# Reshaping a minibinder against a guanylate kinase-like domain

The surface covered by this 93-residue minibinder consisted of loops and neighboring helices on a guanylate kinase-like domain-containing protein from Desulfobulbaceae. It combined a patch of phenylalanines and leucines with charged and polar side chains, and the binder met it mainly with three strands and a loop.

Target sequence: MKVVLITGASGSGKDSLLKGIKKNGQGHTRMVLIKRFITRPPDAHEENFFVDDSAFELLRNNDFFISCWQAHGNSYGIAANHLDSIRENSLAIVSVSRTAVKDFESKYPFVYTILVEVDRDTLKQRLLKRKREQGEAIDRRLQRQDIKVKARELIRFDNSAPLDQTVPVFNQLLSNLGAR

Starting binder sequence: MSSKYEEVRDKVLEILKEKLPEKLRKTVEKQLSGPDPIGEAPSGVLLFLGLSLEEGEVNIELFPLKNVKKLSEEEKKDYEIIKKAIEEVEKLF

Computed backbone of the complex, before any changes:
């Protein structure tokens, strides 16, 4: 089994890339998108499992998660048992904080980390489209794009082009990683 | 949320109870009635049952709170009975 970690700043478009993943993949590799456990209420199209804070802490205290992180006042976790149930000829795809990379690399021998990047102008344009964000918040997010990721196998993916162009390229990248 | 999520959840629970031995029905009831509470099977194993909806698909996952490889034989029996029932329910959606 191979693990592909997807990370990237807000506005990088990684969620749109994840939605475009073809689960059947090309060739013989099965792609499995791993759902996260989250403590924020889901929306109508949420693909994550929702738990309240007390349930999350109970799960964490029982070593249920391979990795946990916090963002914007919410907790996120990846269940170890879900990954352990995946067949050997599969590519497990997990969206995580950059701080989670070491937790996966310490447990699995084949881990790829894809950092989804977008150029500054495109990121600024995407953030400005969300008119609800403050100028200060936009500046902070532009700053965070330069944060380094420590990974054994790091792949940078440029998502600055329109998604109808980058989604097929992203799927081909995943297919190539599955073939290795 | 009296949304499509709650409607599907209630159907899943109803069908799942019909497929489970009486002793295991309480294990799943709490998990589907609110923000995913943890259920205890008669063996003592703690289980989390997650329901997620994707466009046109229902996904149901069963997670023991400890490592699957560390389950006792009695805990495995409870886990496998519920897991098999979940697989049958998923085929109906």
């Amino acid at each position: 089994m191979k693990v592909v970690l997807i990370t990237g700043a807000s506005g990088s478009g990684k969620d749109s890339l994840l939605k475009g993943i073809k689960k059947n993949g090309q060739g013989h590799t099965r792609m499995v998108l791993i759902k996260r456990f989250i403590t924020r209420p889901p929306d109508a199209h949420e693909e994550n499992f929702f738990v309240d804070d007390s349930a999350f802490e109970l799960l964490r205290n029982n070593d249920f998660f391979i990795s946990c992180w916090q963002a914007h006042g919410n907790s996120y976790g990846i269940a170890a048992n879900h990954l352990d149930s995946i067949r050997e000829n599969s590519l497990a795809i997990v969206s995580v904080s950059r701080t989670a990379v070491k937790d996966f690399e310490s447990k699995y021998p084949f881990v790829y980390t894809i950092l989804v990047e977008v150029d500054r102008d495109t990121l600024k344009q995407r953030l400005l489209k969300r008119k609800r964000e403050q100028g200060e918040a936009i500046d902070r997010r532009l700053q965070r794009q330069d944060i380094k990721v420590k990974a054994r196998e790091l792949i940078r993916f440029d998502n600055s082009a329109p998604l109808d162009q980058t989604v097929p390229v992203f799927n081909q990248l995943l297919s190539n990683l599955g073939a290795r | 949320m009296s949304s499509k999520y709650e409607e599907v959840r209630d159907k899943v629970l109803e069908i799942l109870k019909e497929k489970l031995p009486e002793k295991l029905r309480k294990t799943v009831e709490k998990q589907l009635s609110g923000p995913d509470p943890i259920g205890e099977a008669p063996s003592g194993v703690l289980l989390f049952l997650g329901l997620s909806l994707e466009e046109g698909e229902v996904n149901i996952e069963l997670f023991p709170l400890k490592n699957v490889k560390k389950l006792s034989e009695e805990e495995k029996k409870d886990y496998e009975i519920i897991k098999k029932a979940i697989e049958e329910v998923e085929k109906l959606f």

All structures and binding effects here are model predictions, and experiments might show something different. Each design was made from the best one so far, the current lead, and compared with it.

## Design 1: F63V

Binder F63, in the third strand, lay against target F37, F49, F64 and H82. Replacing it with valine was predicted to weaken binding, and the starting design remained the lead. No reliable complex emerged, probably because valine was too short to fill this aromatic site.

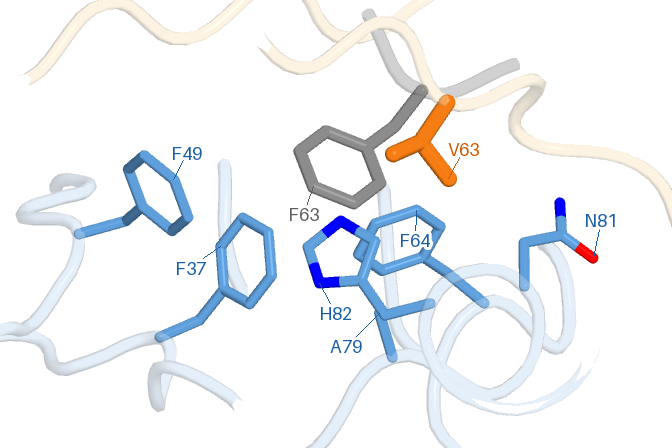
F63V near target F37, F49, F64 and H82, with the old side chain in gray, the new one in orange and target residues in blue. Here and below, any dashes link polar atoms that lie close in one sampled model; the text follows the consensus of the predictions, so the two can differ.

## Design 2: E54R

In the second strand, binder E54 formed salt bridges with target K23 and K35 but also sat against the like-charged E47. The arginine variant was a better predicted binder and became the current lead. R54 paired with target E47 and contacted E46 and K19, despite sharing the lysine's charge, while binder N59 gained a hydrogen bond to target K35. Charge pairing may have helped, although among such mixed charges either sign involves a compromise.

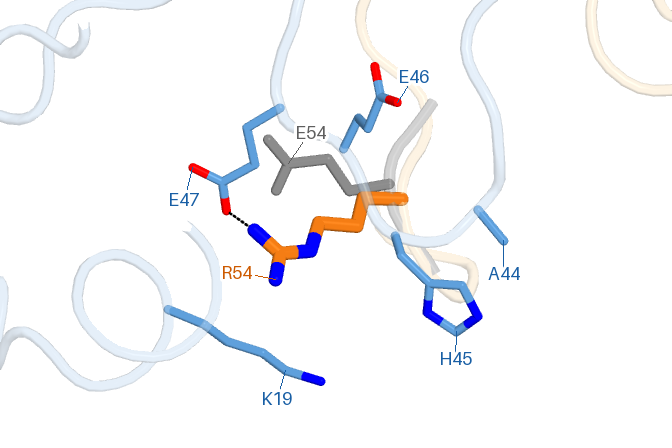
E54R near target K19, E46 and E47, with the old binder superimposed on the new pose.

## Design 3: G50W

Binder G50, also in the second strand, only grazed target F49. Tryptophan here was predicted to impair binding severely and was discarded. The variant had no dependable pose, suggesting that there was little room for a bulky side chain.

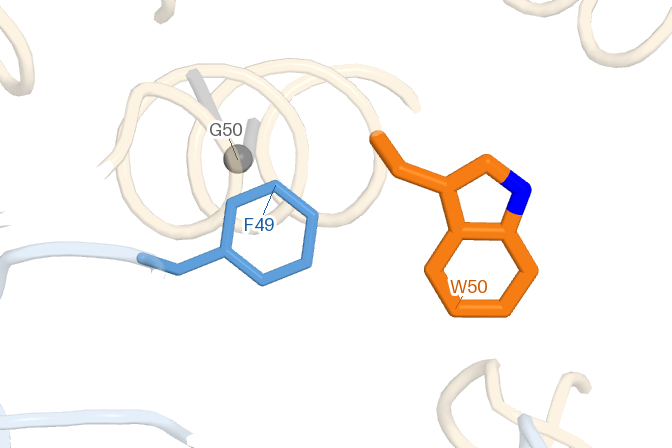
G50W beside target F49, with the variant superimposed on the earlier design's pose.

## Design 4: F48V and L51F

Both substitutions fell in the second strand. Binder F48 rested on target F37, V51 and L59, whereas binder L51 only brushed target N48, F49 and F50. Predicted binding was greatly improved, and both were carried forward.

V48 kept target F37 and L59 but exchanged V51 for F64, while binder F51 remained marginal. Binder E57 gained a salt bridge to target K23 and binder F63 reached target N81, although R54 lost target E46. A compact, strand-favoring valine may have let the surfaces fit more closely, but neither substitution was tested alone.

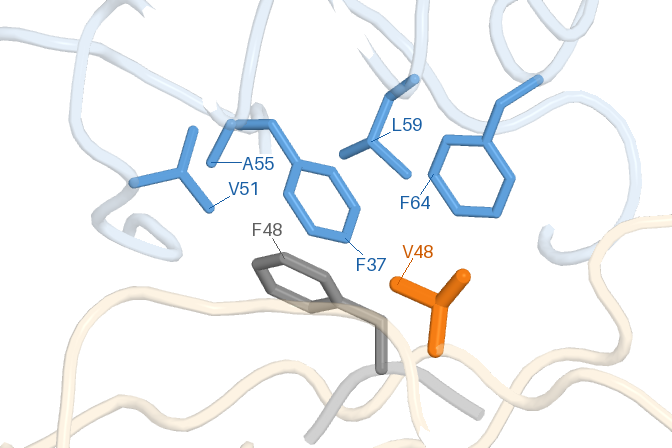
F48V among target F37, V51, L59 and F64.

## Design 5: N59S

From the third strand, binder N59 contacted target K35 and hydrogen-bonded to it. Serine left predicted binding essentially unchanged and was not adopted. It preserved the hydrogen bond, which may explain the tolerance, although the salt bridge from binder E57 to target K23 disappeared.

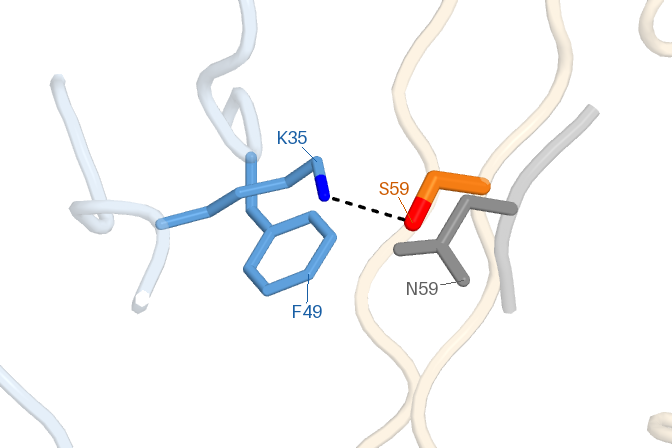
N59S near target K35 and F49.

## Design 6: K66R

The backbone of binder K66, in the loop after the third strand, hydrogen-bonded to target N81. The arginine variant scored level with the current lead in the predictions, so lysine stayed. The bond survived, as might be expected when a side chain does not supply it.

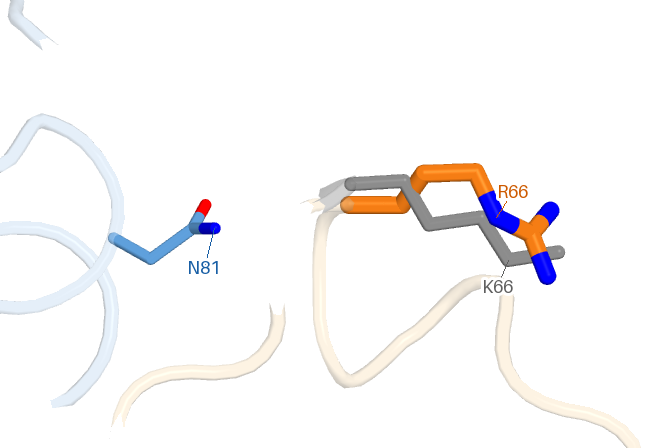
K66R beside target N81.

## Design 7: F63Y and L65E

Binder F63 sat among target F37, F49, F64, N81 and H82, and binder L65, in the following loop, lay against target N62 and F64. Together, these substitutions were predicted to weaken binding sharply and were rejected. The complex could not be modelled with confidence. Adding a hydroxyl and a charge to a largely nonpolar contact was probably costly, though either might have been responsible.

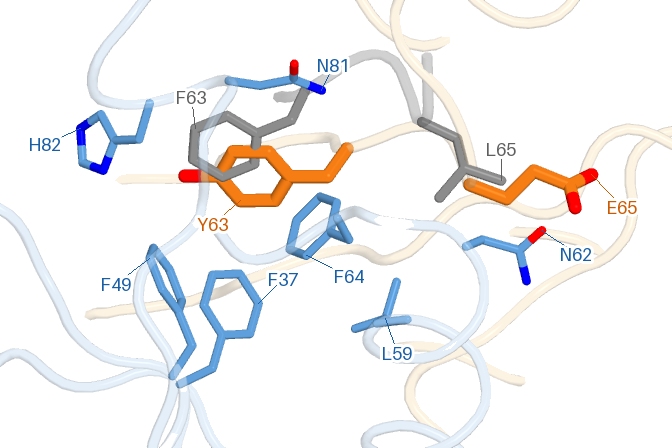
F63Y and L65E near target F37, F49, N62, F64 and H82.

## Design 8: D36N

Binder D36, in the loop before the first strand, had no consistent contact with the target. Asparagine was predicted to strengthen binding, and this design took over as the current lead.

N36 hydrogen-bonded to target S54 and rested on A55. The backbone of binder P35 also formed a hydrogen bond with that of target D52, and binder I38 gained contact with target A55 as binder P37 lost it. Removing a negative charge near target D52 plausibly helped the loop settle.

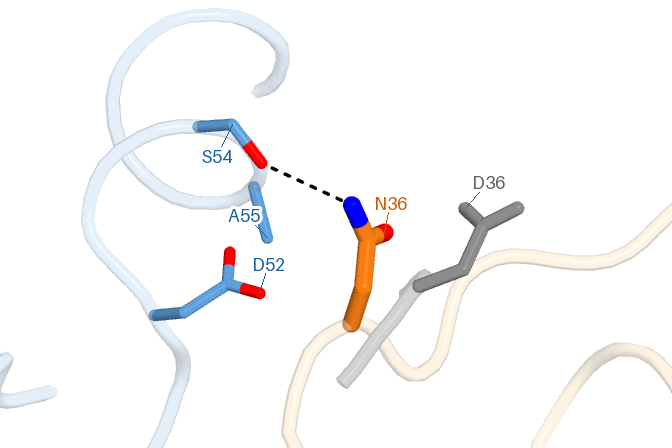
D36N near target D52, S54 and A55.

## Design 9: N67M

Binder N67, a loop residue, made only glancing contact with target N81. Methionine was neither a better nor a poorer choice for predicted binding and was not kept. It merely skimmed target N81 and D84, apparently finding no pocket to fill.

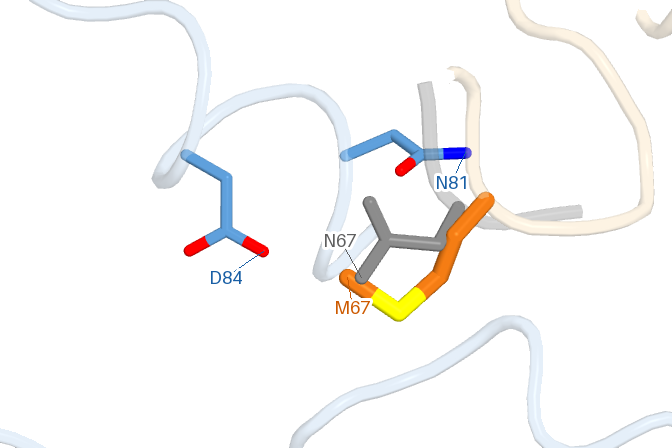
N67M near target N81 and D84.

## Design 10: P64Y and N67Y

Binder P64 hydrogen-bonded through its backbone to target N81, which binder N67 touched only lightly. The double tyrosine variant was a much poorer predicted binder and was set aside. It gave no trustworthy pose. Losing proline's rigidity may have disturbed the backbone facing target N81, but crowding by either ring was also possible.

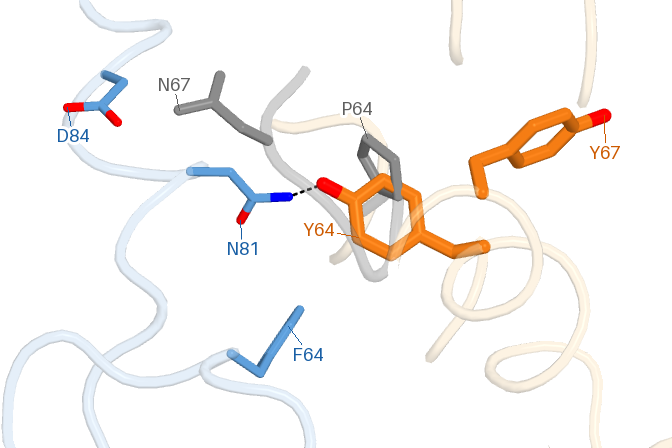
P64Y and N67Y near target F64, N81 and D84.

## Design 11: G50Y and P64H

Binder G50 lay at the edge of contact with target F37 and F49, while binder P64 made its backbone bond to target N81. Predicted binding was drastically reduced, and the current lead stood. Again, no convincing complex formed. The result of G50W suggested that bulk at position 50 could suffice, leaving the effect of P64H unresolved.

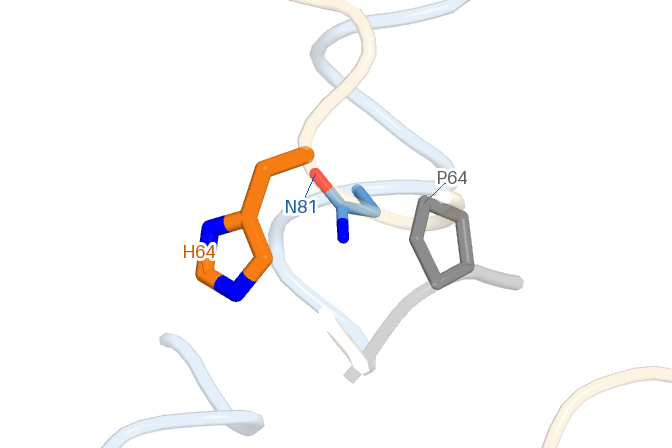
P64H beside target N81, with the variant superimposed on the earlier design's pose.

## Design 12: I81E

Binder I81, in the third helix, made no sustained contact with the target. With glutamate, predicted binding was about the same, and isoleucine was retained. The new residue also stayed clear of the interface, which probably explained the lack of effect.

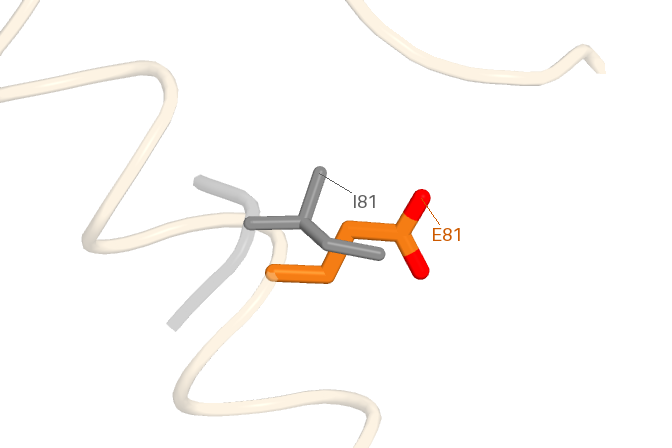
I81E, with no target residue close enough to be drawn.

## Design 13: L24Y

In the second helix, binder L24 had no regular partner on the target. Tyrosine made no appreciable difference to predicted binding and was not carried forward. It found no partner either, and the hydrogen bond from binder N59 to target K35 disappeared without evident cost.

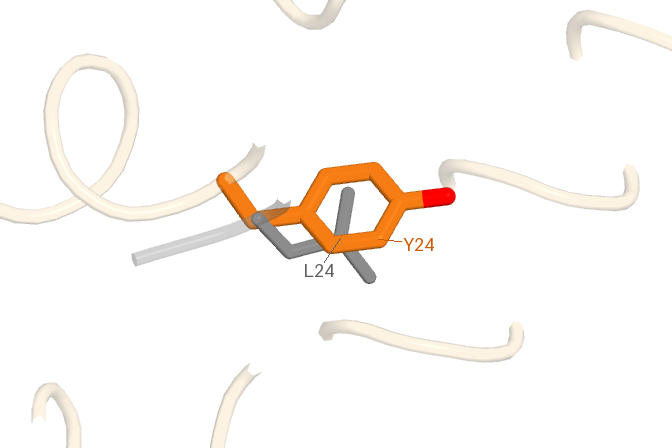
L24Y, with no target residue near enough to appear.

## Design 14: R54E

In the current lead, binder R54 lay against target K19, H45 and E47 and hydrogen-bonded to the H45 backbone. Restoring glutamate left predicted binding largely unchanged, so arginine stayed. E54 contacted only the like-charged target E47, and binder N59 lost its bond to target K35. The contacts did not explain this tolerance, but arginine's earlier advantage may have depended on the surrounding sequence.

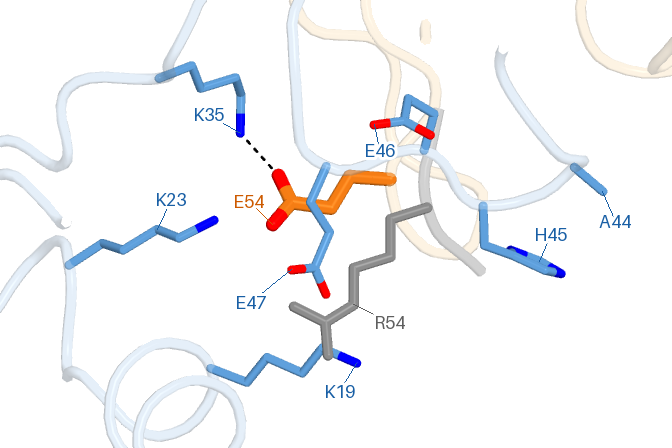
R54E near target K19, K35, H45 and E47.

## Design 15: F51W

Binder F51 had only slight contact with target N48, F49 and F50. Tryptophan scored on a par with the current lead for predicted binding and was not adopted. It remained just as peripheral, probably giving the larger ring little to do. Binder S52 gained contact with target E47, while binder P35 and N59 lost their hydrogen bonds to the target.

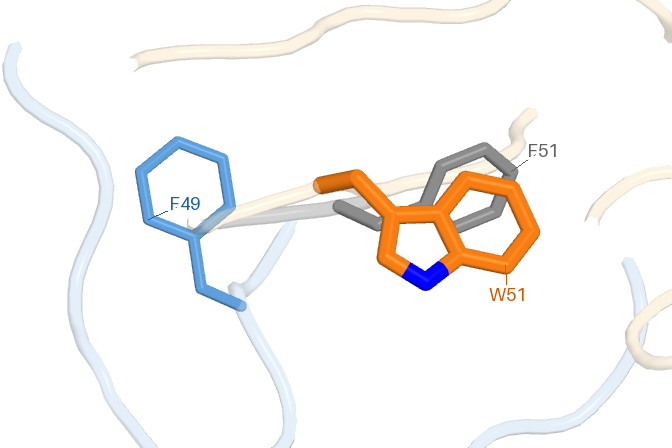
F51W beside target F49.

## The final design

Design 8 was the best overall, combining D36N, F48V, L51F and E54R. It was a far better predicted binder than the starting design, with a confidently modelled interface.

Final binder sequence: MSSKYEEVRDKVLEILKEKLPEKLRKTVEKQLSGPNPIGEAPSGVLLVLGFSLREGEVNIELFPLKNVKKLSEEEKKDYEIIKKAIEEVEKLF

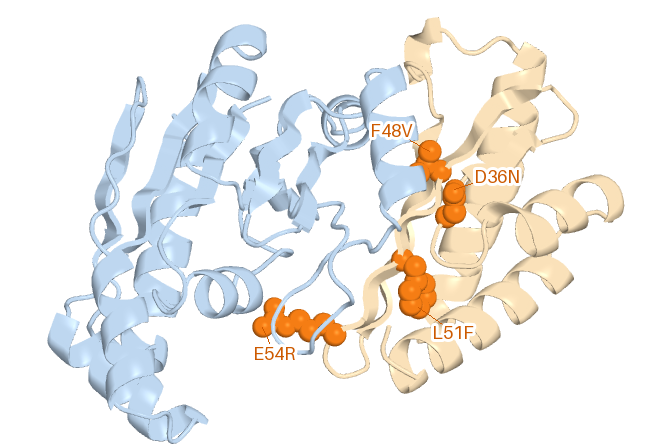
The whole final complex, with the target in pale blue, the binder in pale orange and side chains that differ from the start as orange spheres.

## What the predictions favor

The predictions favor a nonpolar center, with binder F63 against target F37, F49, F64 and H82, supported by binder I38, V48 and L65 across the patch that includes target L58 and L59. The gain with V48 was seen only alongside binder F51. At the edges, they favor neutral, hydrogen-bonding asparagine over aspartate at binder position 36, facing target S54. The backbone of binder P64, K66 and V68 bonds to target N81, so keeping the proline is prudent, although it was never replaced alone.

Binder positions 24, 51, 59, 66, 67 and 81 tolerated the single substitutions tried, and position 54 ultimately accepted either charge. The changes to avoid are bulk at binder G50, shrinking F63, adding polarity at 63 and 65 together, and the paired aromatic substitutions that removed P64.